Designing a minibinder against a YbaB/EbfC family protein

The surface covered by the binder is mostly helical, with nonpolar side chains set among charged and polar ones, a short loop, and a tail ending in phenylalanine. It belongs to a YbaB/EbfC family nucleoid-associated protein from an Omnitrophica bacterium.

Target sequence: MLDKLKNIFEAQKKMNEVKKGLEGICIDHEAAGGKIKISMTGTQRVVSFEIDSEFLQPEKKEKLQKELVSCVNGAADKVQRVAAEKLKSTMGDLKIPGF

Starting binder, 86 residues: SEEEEEEEEEEEEEEAAEEIEALERKMEVLEEQLKEVYELLQRPPPGNPAKLTKMLIKFIDQMQEMYDQLEKKYAELIEIEERREQ

A model of the two together, with the target as the first chain:
């Protein structure tokens, strides 16, 4: 009985840790050789962009659009990998099968 | 009567144990849902990968609520058992 209560306390601590870890995910990602940068949260909200001034010319419009699509999609993929790693680590520490 | 008090304590203990089992079954369902989201995070389906992190946080919140209830019920069961030993 007390062993179960101790396991529950440990699980509560681990659940709080993973929740804070997931809520605190903020990743930086680069495209176009570092000339386009994005910051994205764990819920895939874009926080900011940094775009090199070379893309602010009219003739660069098509290239910029392609690089932005790549940048956003790459950042979203990175967020998913980071979230999966945090979940796997926490659930593994709790010895939940399949993680 | 002494017999009635013993029966009441047995019923109270059985009810707490039943509630714990129900909570544990709900926890198993949440664990399975977490495994499904984890698999989606590794191999996203075609189209918009959805807001998987938001789903994950939602399931973690539900698990935290279930652990809080489990803590209360186990503490309740321990208290019942301590009364019966006196």
């Amino acid at each position: 009985m007390l062993d179960k209560l101790k396991n529950i306390f440990e699980a509560q601590k681990k659940m709080n840790e993973v929740k804070k870890g997931l809520e605190g995910i903020c990743i930086d990602h680069e495209a176009a050789g570092g000339k386009i940068k994005i910051s994205m949260t764990g819920t895939q909200r874009v926080v900011s962009f940094e775009i090199d001034s070379e893309f602010l010319q009219p003739e660069k419009k098509e290239k910029l659009q392609k690089e932005l699509v790549s940048c956003v999609n790459g950042a979203a993929d990175k967020v998913q990998r980071v979230a999966a790693e945090k979940l796997k680590s926490t659930m593994g520490d709790l010895k939940i099968p399949g993680f | 009567s002494e017999e009635e008090e013993e029966e009441e304590e047995e019923e109270e203990e059985e009810e707490a144990a039943e509630e714990i089992e129900a909570l544990e079954r709900k926890m198993e369902v949440l664990e399975e849902q977490l495994k499904e989201v984890y698999e989606l995070l590794q191999r996203p389906p075609p189209g918009n990968p959805a807001k998987l992190t938001k789903m994950l946080i939602k399931f973690i919140d539900q698990m935290q609520e279930m652990y809080d209830q489990l803590e209360k019920k186990y503490a309740e069961l321990i208290e019942i058992e301590e009364r019966r030993e006196q």

The binder's first helix lies against the target from Q80 to the tail residue F99. Its second helix follows target M1 through E23 and touches the loop at G42 and T43. Every structure and binding outcome here comes from computation, not experiment. Each step changes the incumbent, the best design so far.

Step 1. Does I60Y sacrifice binding strength? Result: Yes, predicted strength falls sharply. Binder I60, on the second helix, nestles against target M15, V18 and K19. The variant has no reliable bound structure, which suggests that this spot cannot fit a bulky aromatic ring.

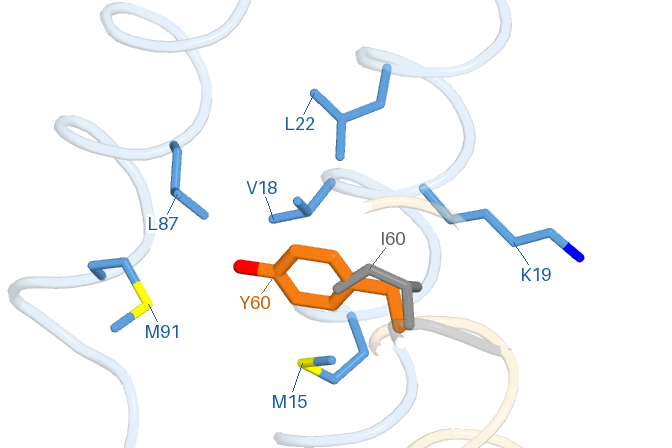
I60Y near target M15, V18 and K19, with the old side chain gray, the new one orange and target residues blue. These views use one predicted model apiece and draw its polar contacts as dashes; only those that persist from model to model count as bonds in the text.

Step 2. For binding to the target, is L41N/Y74M an upgrade or a downgrade? Result: A large predicted downgrade. Binder L41 covers target Q80, A83 and A84, while binder Y74 lies against target M1, K4, L5 and I8. The variant cannot be placed with confidence. Both changes remove nonpolar surface, so either could be responsible.

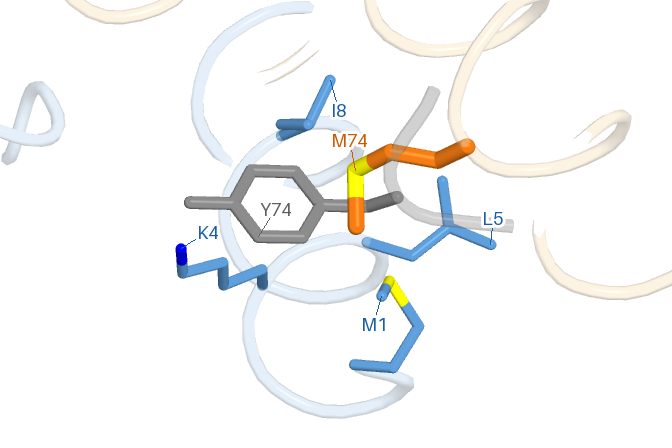
Y74M beside target M1, K4, L5 and I8.

Step 3. Is binding gained or reduced with D61S/Y74R? Result: Greatly reduced, by prediction. Serine gives up the salt bridge from binder D61 to target K19, and arginine brings positive charge to a largely nonpolar patch beside target K4. Either could explain why no dependable complex emerges.

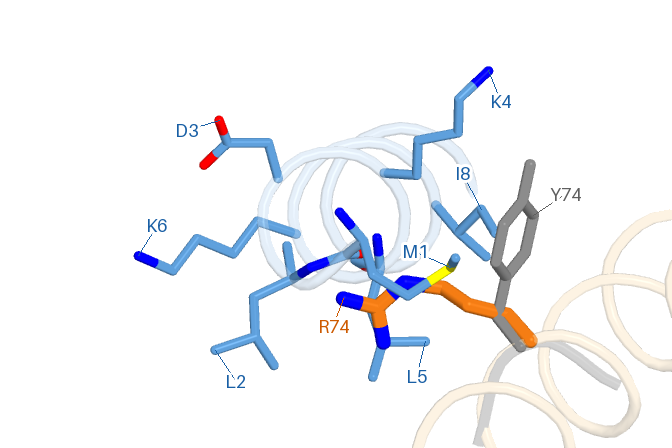
Y74R, overlaid on the earlier pose, near target M1, K4, L5 and I8.

Step 4. Does Y38D/Q64E sacrifice binding strength? Result: Yes, much predicted strength is lost. Binder Y38 spans target A84, L87, K88 and F99, and binder Q64 touches target M15. The variant's placement is uncertain, plausibly because acidic groups are costly to bury against these mostly nonpolar partners.

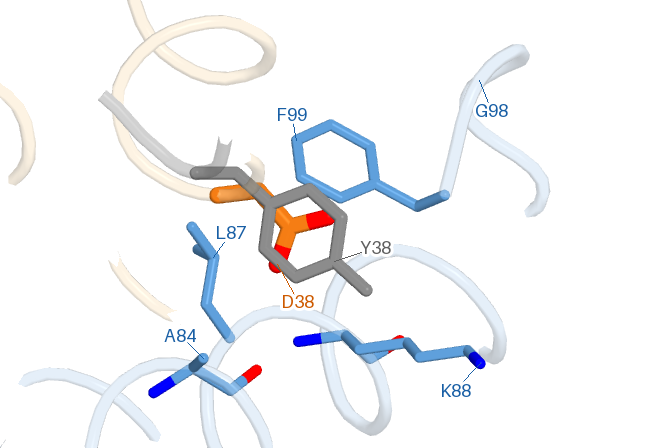
Y38D, overlaid on the earlier pose, near target A84, L87, K88 and F99.

Step 5. Is K35I/L41R/D68N/E71P an upgrade or a downgrade? Result: A severe downgrade in modelled binding. In the incumbent, K35 meets the target's tail, L41 its Q80 region, and D68 and E71 hydrogen-bond to its Q12. No convincing arrangement survives. Proline may disrupt the second helix, but the changes cannot be judged separately.

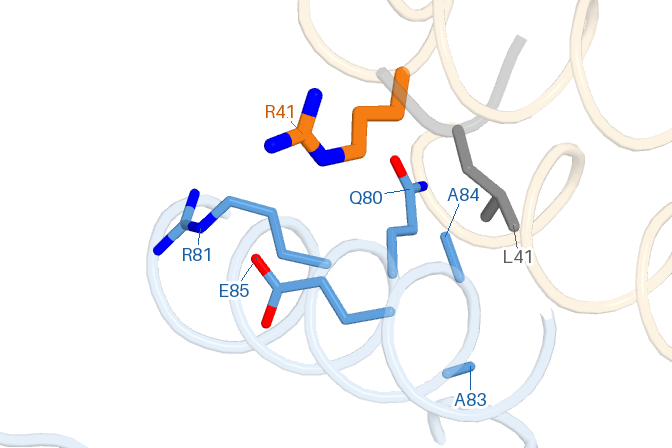
L41R near target Q80, A83 and A84.

Step 6. Is binding gained or reduced with L41T? Result: Predicted binding is greatly reduced. This change alone leaves the complex poorly defined. Threonine is short and branches next to the backbone, so it probably cannot match leucine's reach toward target Q80 and A84, and may suit the helix less well.

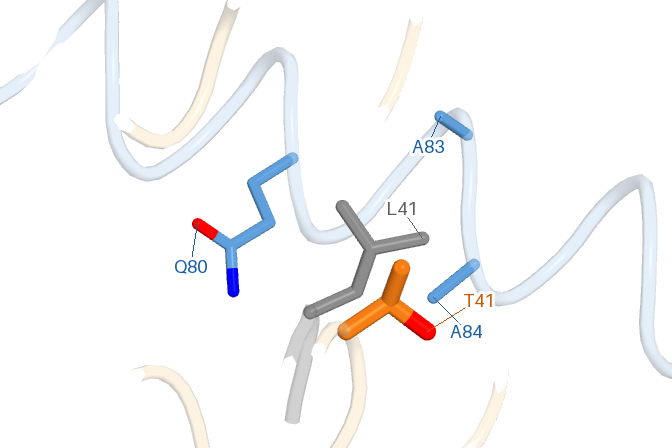
L41T beside target Q80, A83 and A84.

Step 7. Does Y38E/D68N sacrifice binding strength? Result: Yes, predicted strength is sacrificed. Binder N68 keeps the hydrogen bond to target Q12, whereas E38 retains only target L87 among the tyrosine's partners. Losing the ring's broad coverage is the likelier cause.

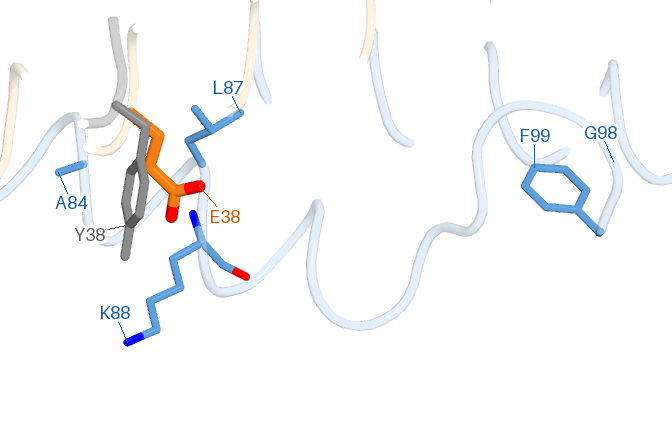
Y38E near target A84, L87, K88 and F99.

Step 8. Is the E31D variant an upgrade or a downgrade? Result: A predicted downgrade. The shorter acid still touches target I96, but binder K35 and Y38 both lose target F99. A looser hold on the tail may outweigh the gains, which include a salt bridge from binder E24 to target K4.

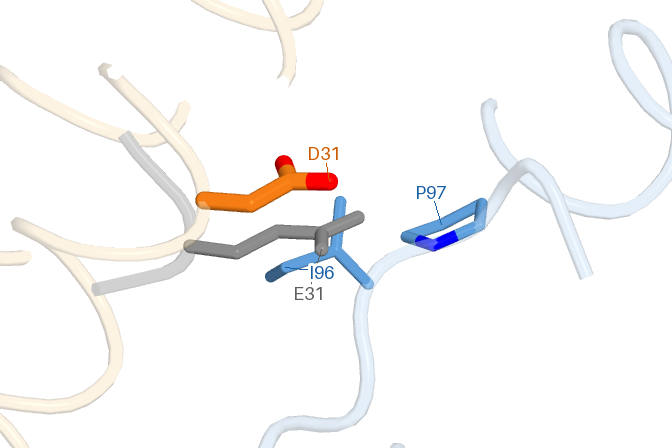
E31D beside target I96 and P97.

Step 9. Is binding gained or reduced with L41P/I57K? Result: Sharply reduced in the model, with no trustworthy complex. Proline may distort the first helix where it faces target Q80 and A84. Lysine, meanwhile, puts a charge where binder I57 rests on target L22 and E23.

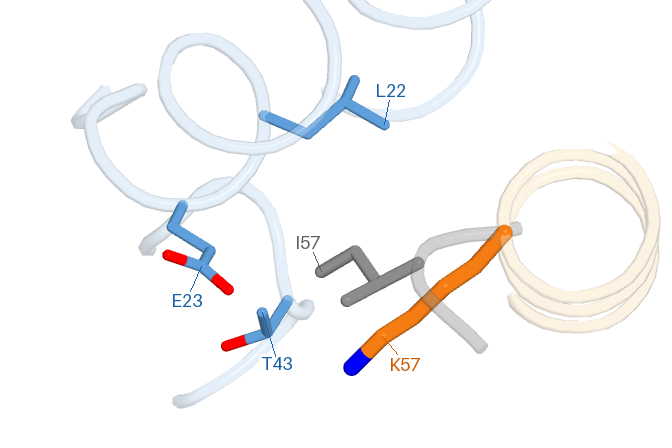
I57K near target L22, E23 and T43.

Step 10. Does P49S/A50F sacrifice binding strength? Result: No, predicted strength improves. The old residues, at the start of the second helix, only graze the target. Binder S49 now meets target A76 and hydrogen-bonds to D77, while binder F50 settles against target M40, Q44, V72 and A76. Covering this mostly nonpolar patch and adding a polar bond apparently outweigh the lost hydrogen bond from binder T53 to the target's G42 backbone. This variant replaces the starting design as the incumbent.

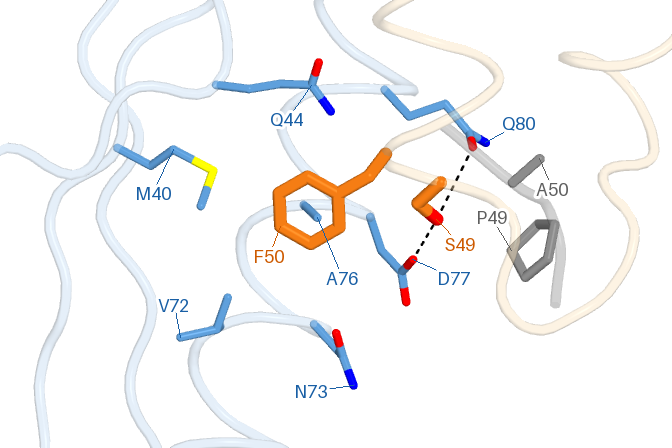
P49S/A50F near target M40, Q44, V72, A76 and D77, with the old binder overlaid on the new pose.

Step 11. Is E31R/L34Y/L41R/Y67L an upgrade or a downgrade? Result: An upgrade in predicted binding. Binder R31 trades target I96 for G98 and F99, hydrogen-bonding to the G98 backbone. Binder Y34 keeps target L87 and adds M91 and F99. Binder R41 still covers target Q80 and A84, presumably with its long stem, and gains a hydrogen bond to Q80. Binder L67 keeps target A11 but exchanges I8 and M15 for Q12 and I96. Fuller coverage of the tail may explain the gain, though no single change can claim it. All four carry forward.

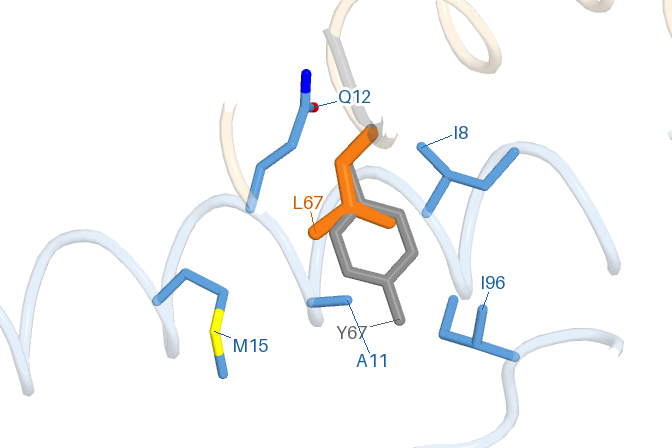
Y67L among target I8, A11, Q12, M15 and I96.

Step 12. Is binding gained or reduced with L30V? Result: Computed binding is reduced. Binder L30 only brushes target F99, and valine makes no consistent contact. That small difference explains little, although valine's weaker preference for helices may contribute.

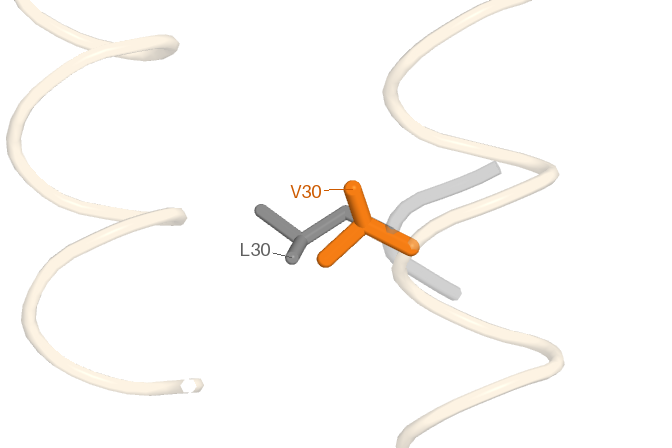
L30V, with no target residue close enough to draw.

Step 13. Does E24D/R41Y/I60K/E71D sacrifice binding strength? Result: Yes, the predicted loss is large, and the binder finds no reliable position. The changes shorten the acids facing target P97 and Q12, remove the arginine bonded to target Q80, and place lysine beside target V18, K19 and L87. Burying that charge is a plausible but unproven cause.

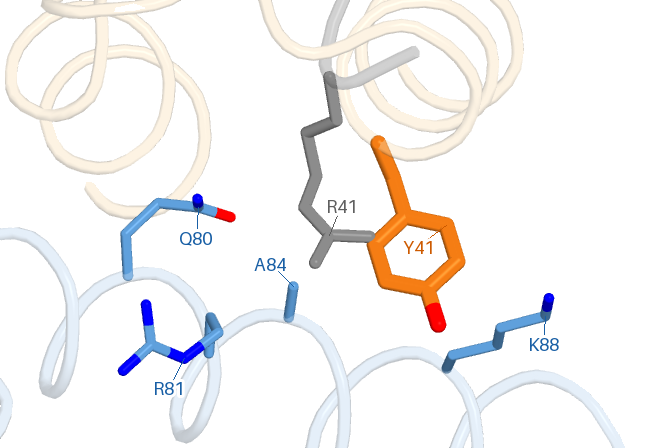
R41Y, overlaid on the earlier pose, near target Q80, R81, A84 and K88.

Step 14. Is F50Y/L56M/M63I/I78Q an upgrade or a downgrade? Result: A predicted downgrade. Binder Y50 loses target M40 and V72, perhaps because its hydroxyl suits them poorly. Binder M56 keeps the leucine's partners, I63 swaps target I96 for M91, and binder Q78 loses target L5. Binder Y38 also loses its hydrogen bonds to the target backbone, so the cost may be shared.

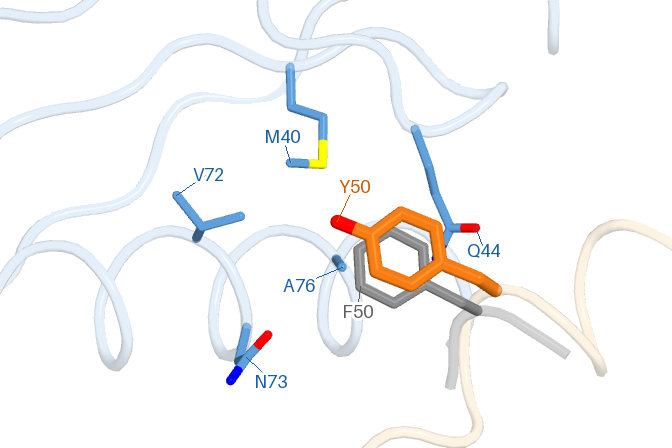
F50Y near target M40, Q44, V72 and A76.

Step 15. Is binding gained or reduced with E28R? Result: Gained, by prediction. Both side chains merely skim target G98 from the first helix. Binder E24 and M27 gain contact with G98, but binder R31 loses its hydrogen bond there, so the contacts offer no clear explanation. E28R joins the incumbent.

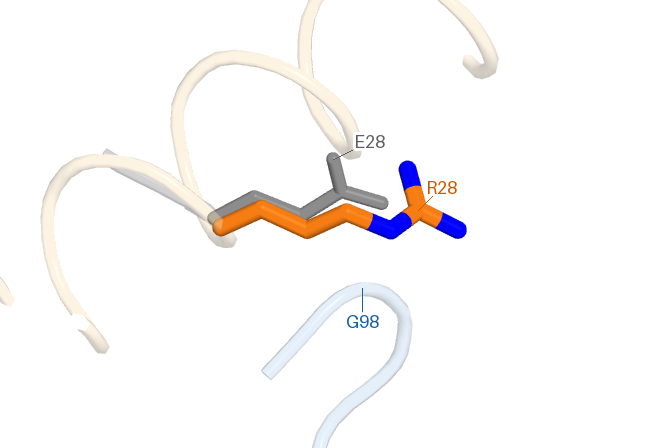
E28R near target G98.

Step 16. Does T53H sacrifice binding strength? Result: Yes, modelled strength drops steeply. Binder T53, on the second helix, sits against target Q44. With histidine the bound structure becomes uncertain, suggesting too little room for a ring beside this loop.

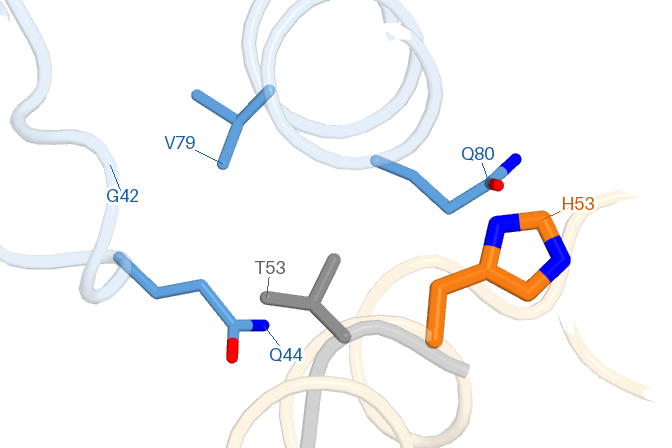
T53H, overlaid on the earlier pose, near target G42, Q44, V79 and Q80.

Step 17. Is I57L an upgrade or a downgrade? Result: Neither; a sideways move in predicted binding. Leucine touches target T43 just as isoleucine does, so the site seems to tolerate either branching pattern. The incumbent keeps I57.

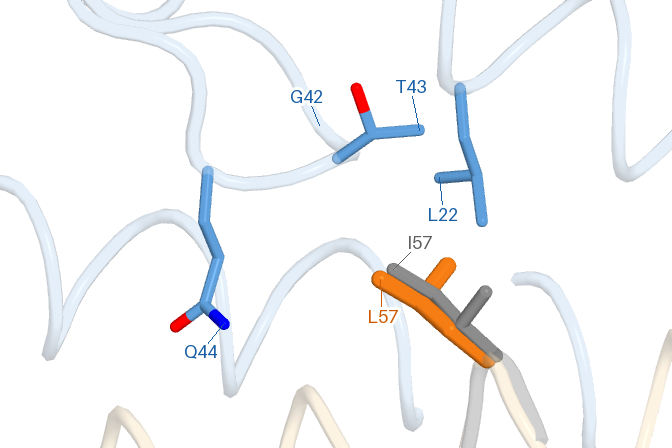
I57L near target L22, G42, T43 and Q44.

The best design comes from step 15 and carries E28R/E31R/L34Y/L41R/P49S/A50F/Y67L. It is predicted to bind far better than the start, with a confidently modelled interface.

Final sequence: SEEEEEEEEEEEEEEAAEEIEALERKMRVLREQYKEVYELRQRPPPGNSFKLTKMLIKFIDQMQEMLDQLEKKYAELIEIEERREQ

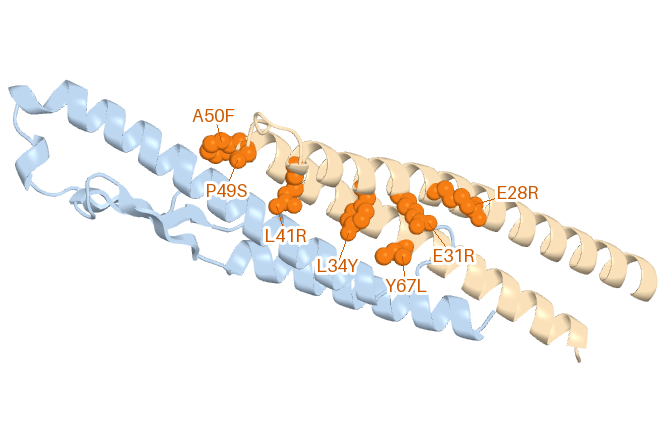
The final complex, with the target pale blue, the binder pale orange and side chains that differ from the start as orange spheres.

On the binder's first helix, the predictions favor an aromatic Y38 against target A84 and K88, and a side chain with reach at 41, leucine or arginine, facing target Q80. Binder M27, R31 and Y34 cover the target's tail, though their separate contributions are untested. Arginine is preferred to glutamate at binder position 28.

On the second helix, they favor the pairing of a small hydrogen-bonding S49, beside target D77, with a nonpolar F50 ring against target M40 and V72. They also favor a compact residue at 53, isoleucine or leucine at 57, and isoleucine at 60. The best design retains the salt bridge from binder D61 to target K19, hydrogen bonds to target Q12, and binder Y74 against the target's N-terminal end.

The predictions argue against rings at binder positions 53 and 60, and against shorter side chains at 30, 31 and 41. Less directly, since the evidence comes from combined changes, they discourage acids at 38, lysine at 60, and proline within either helix.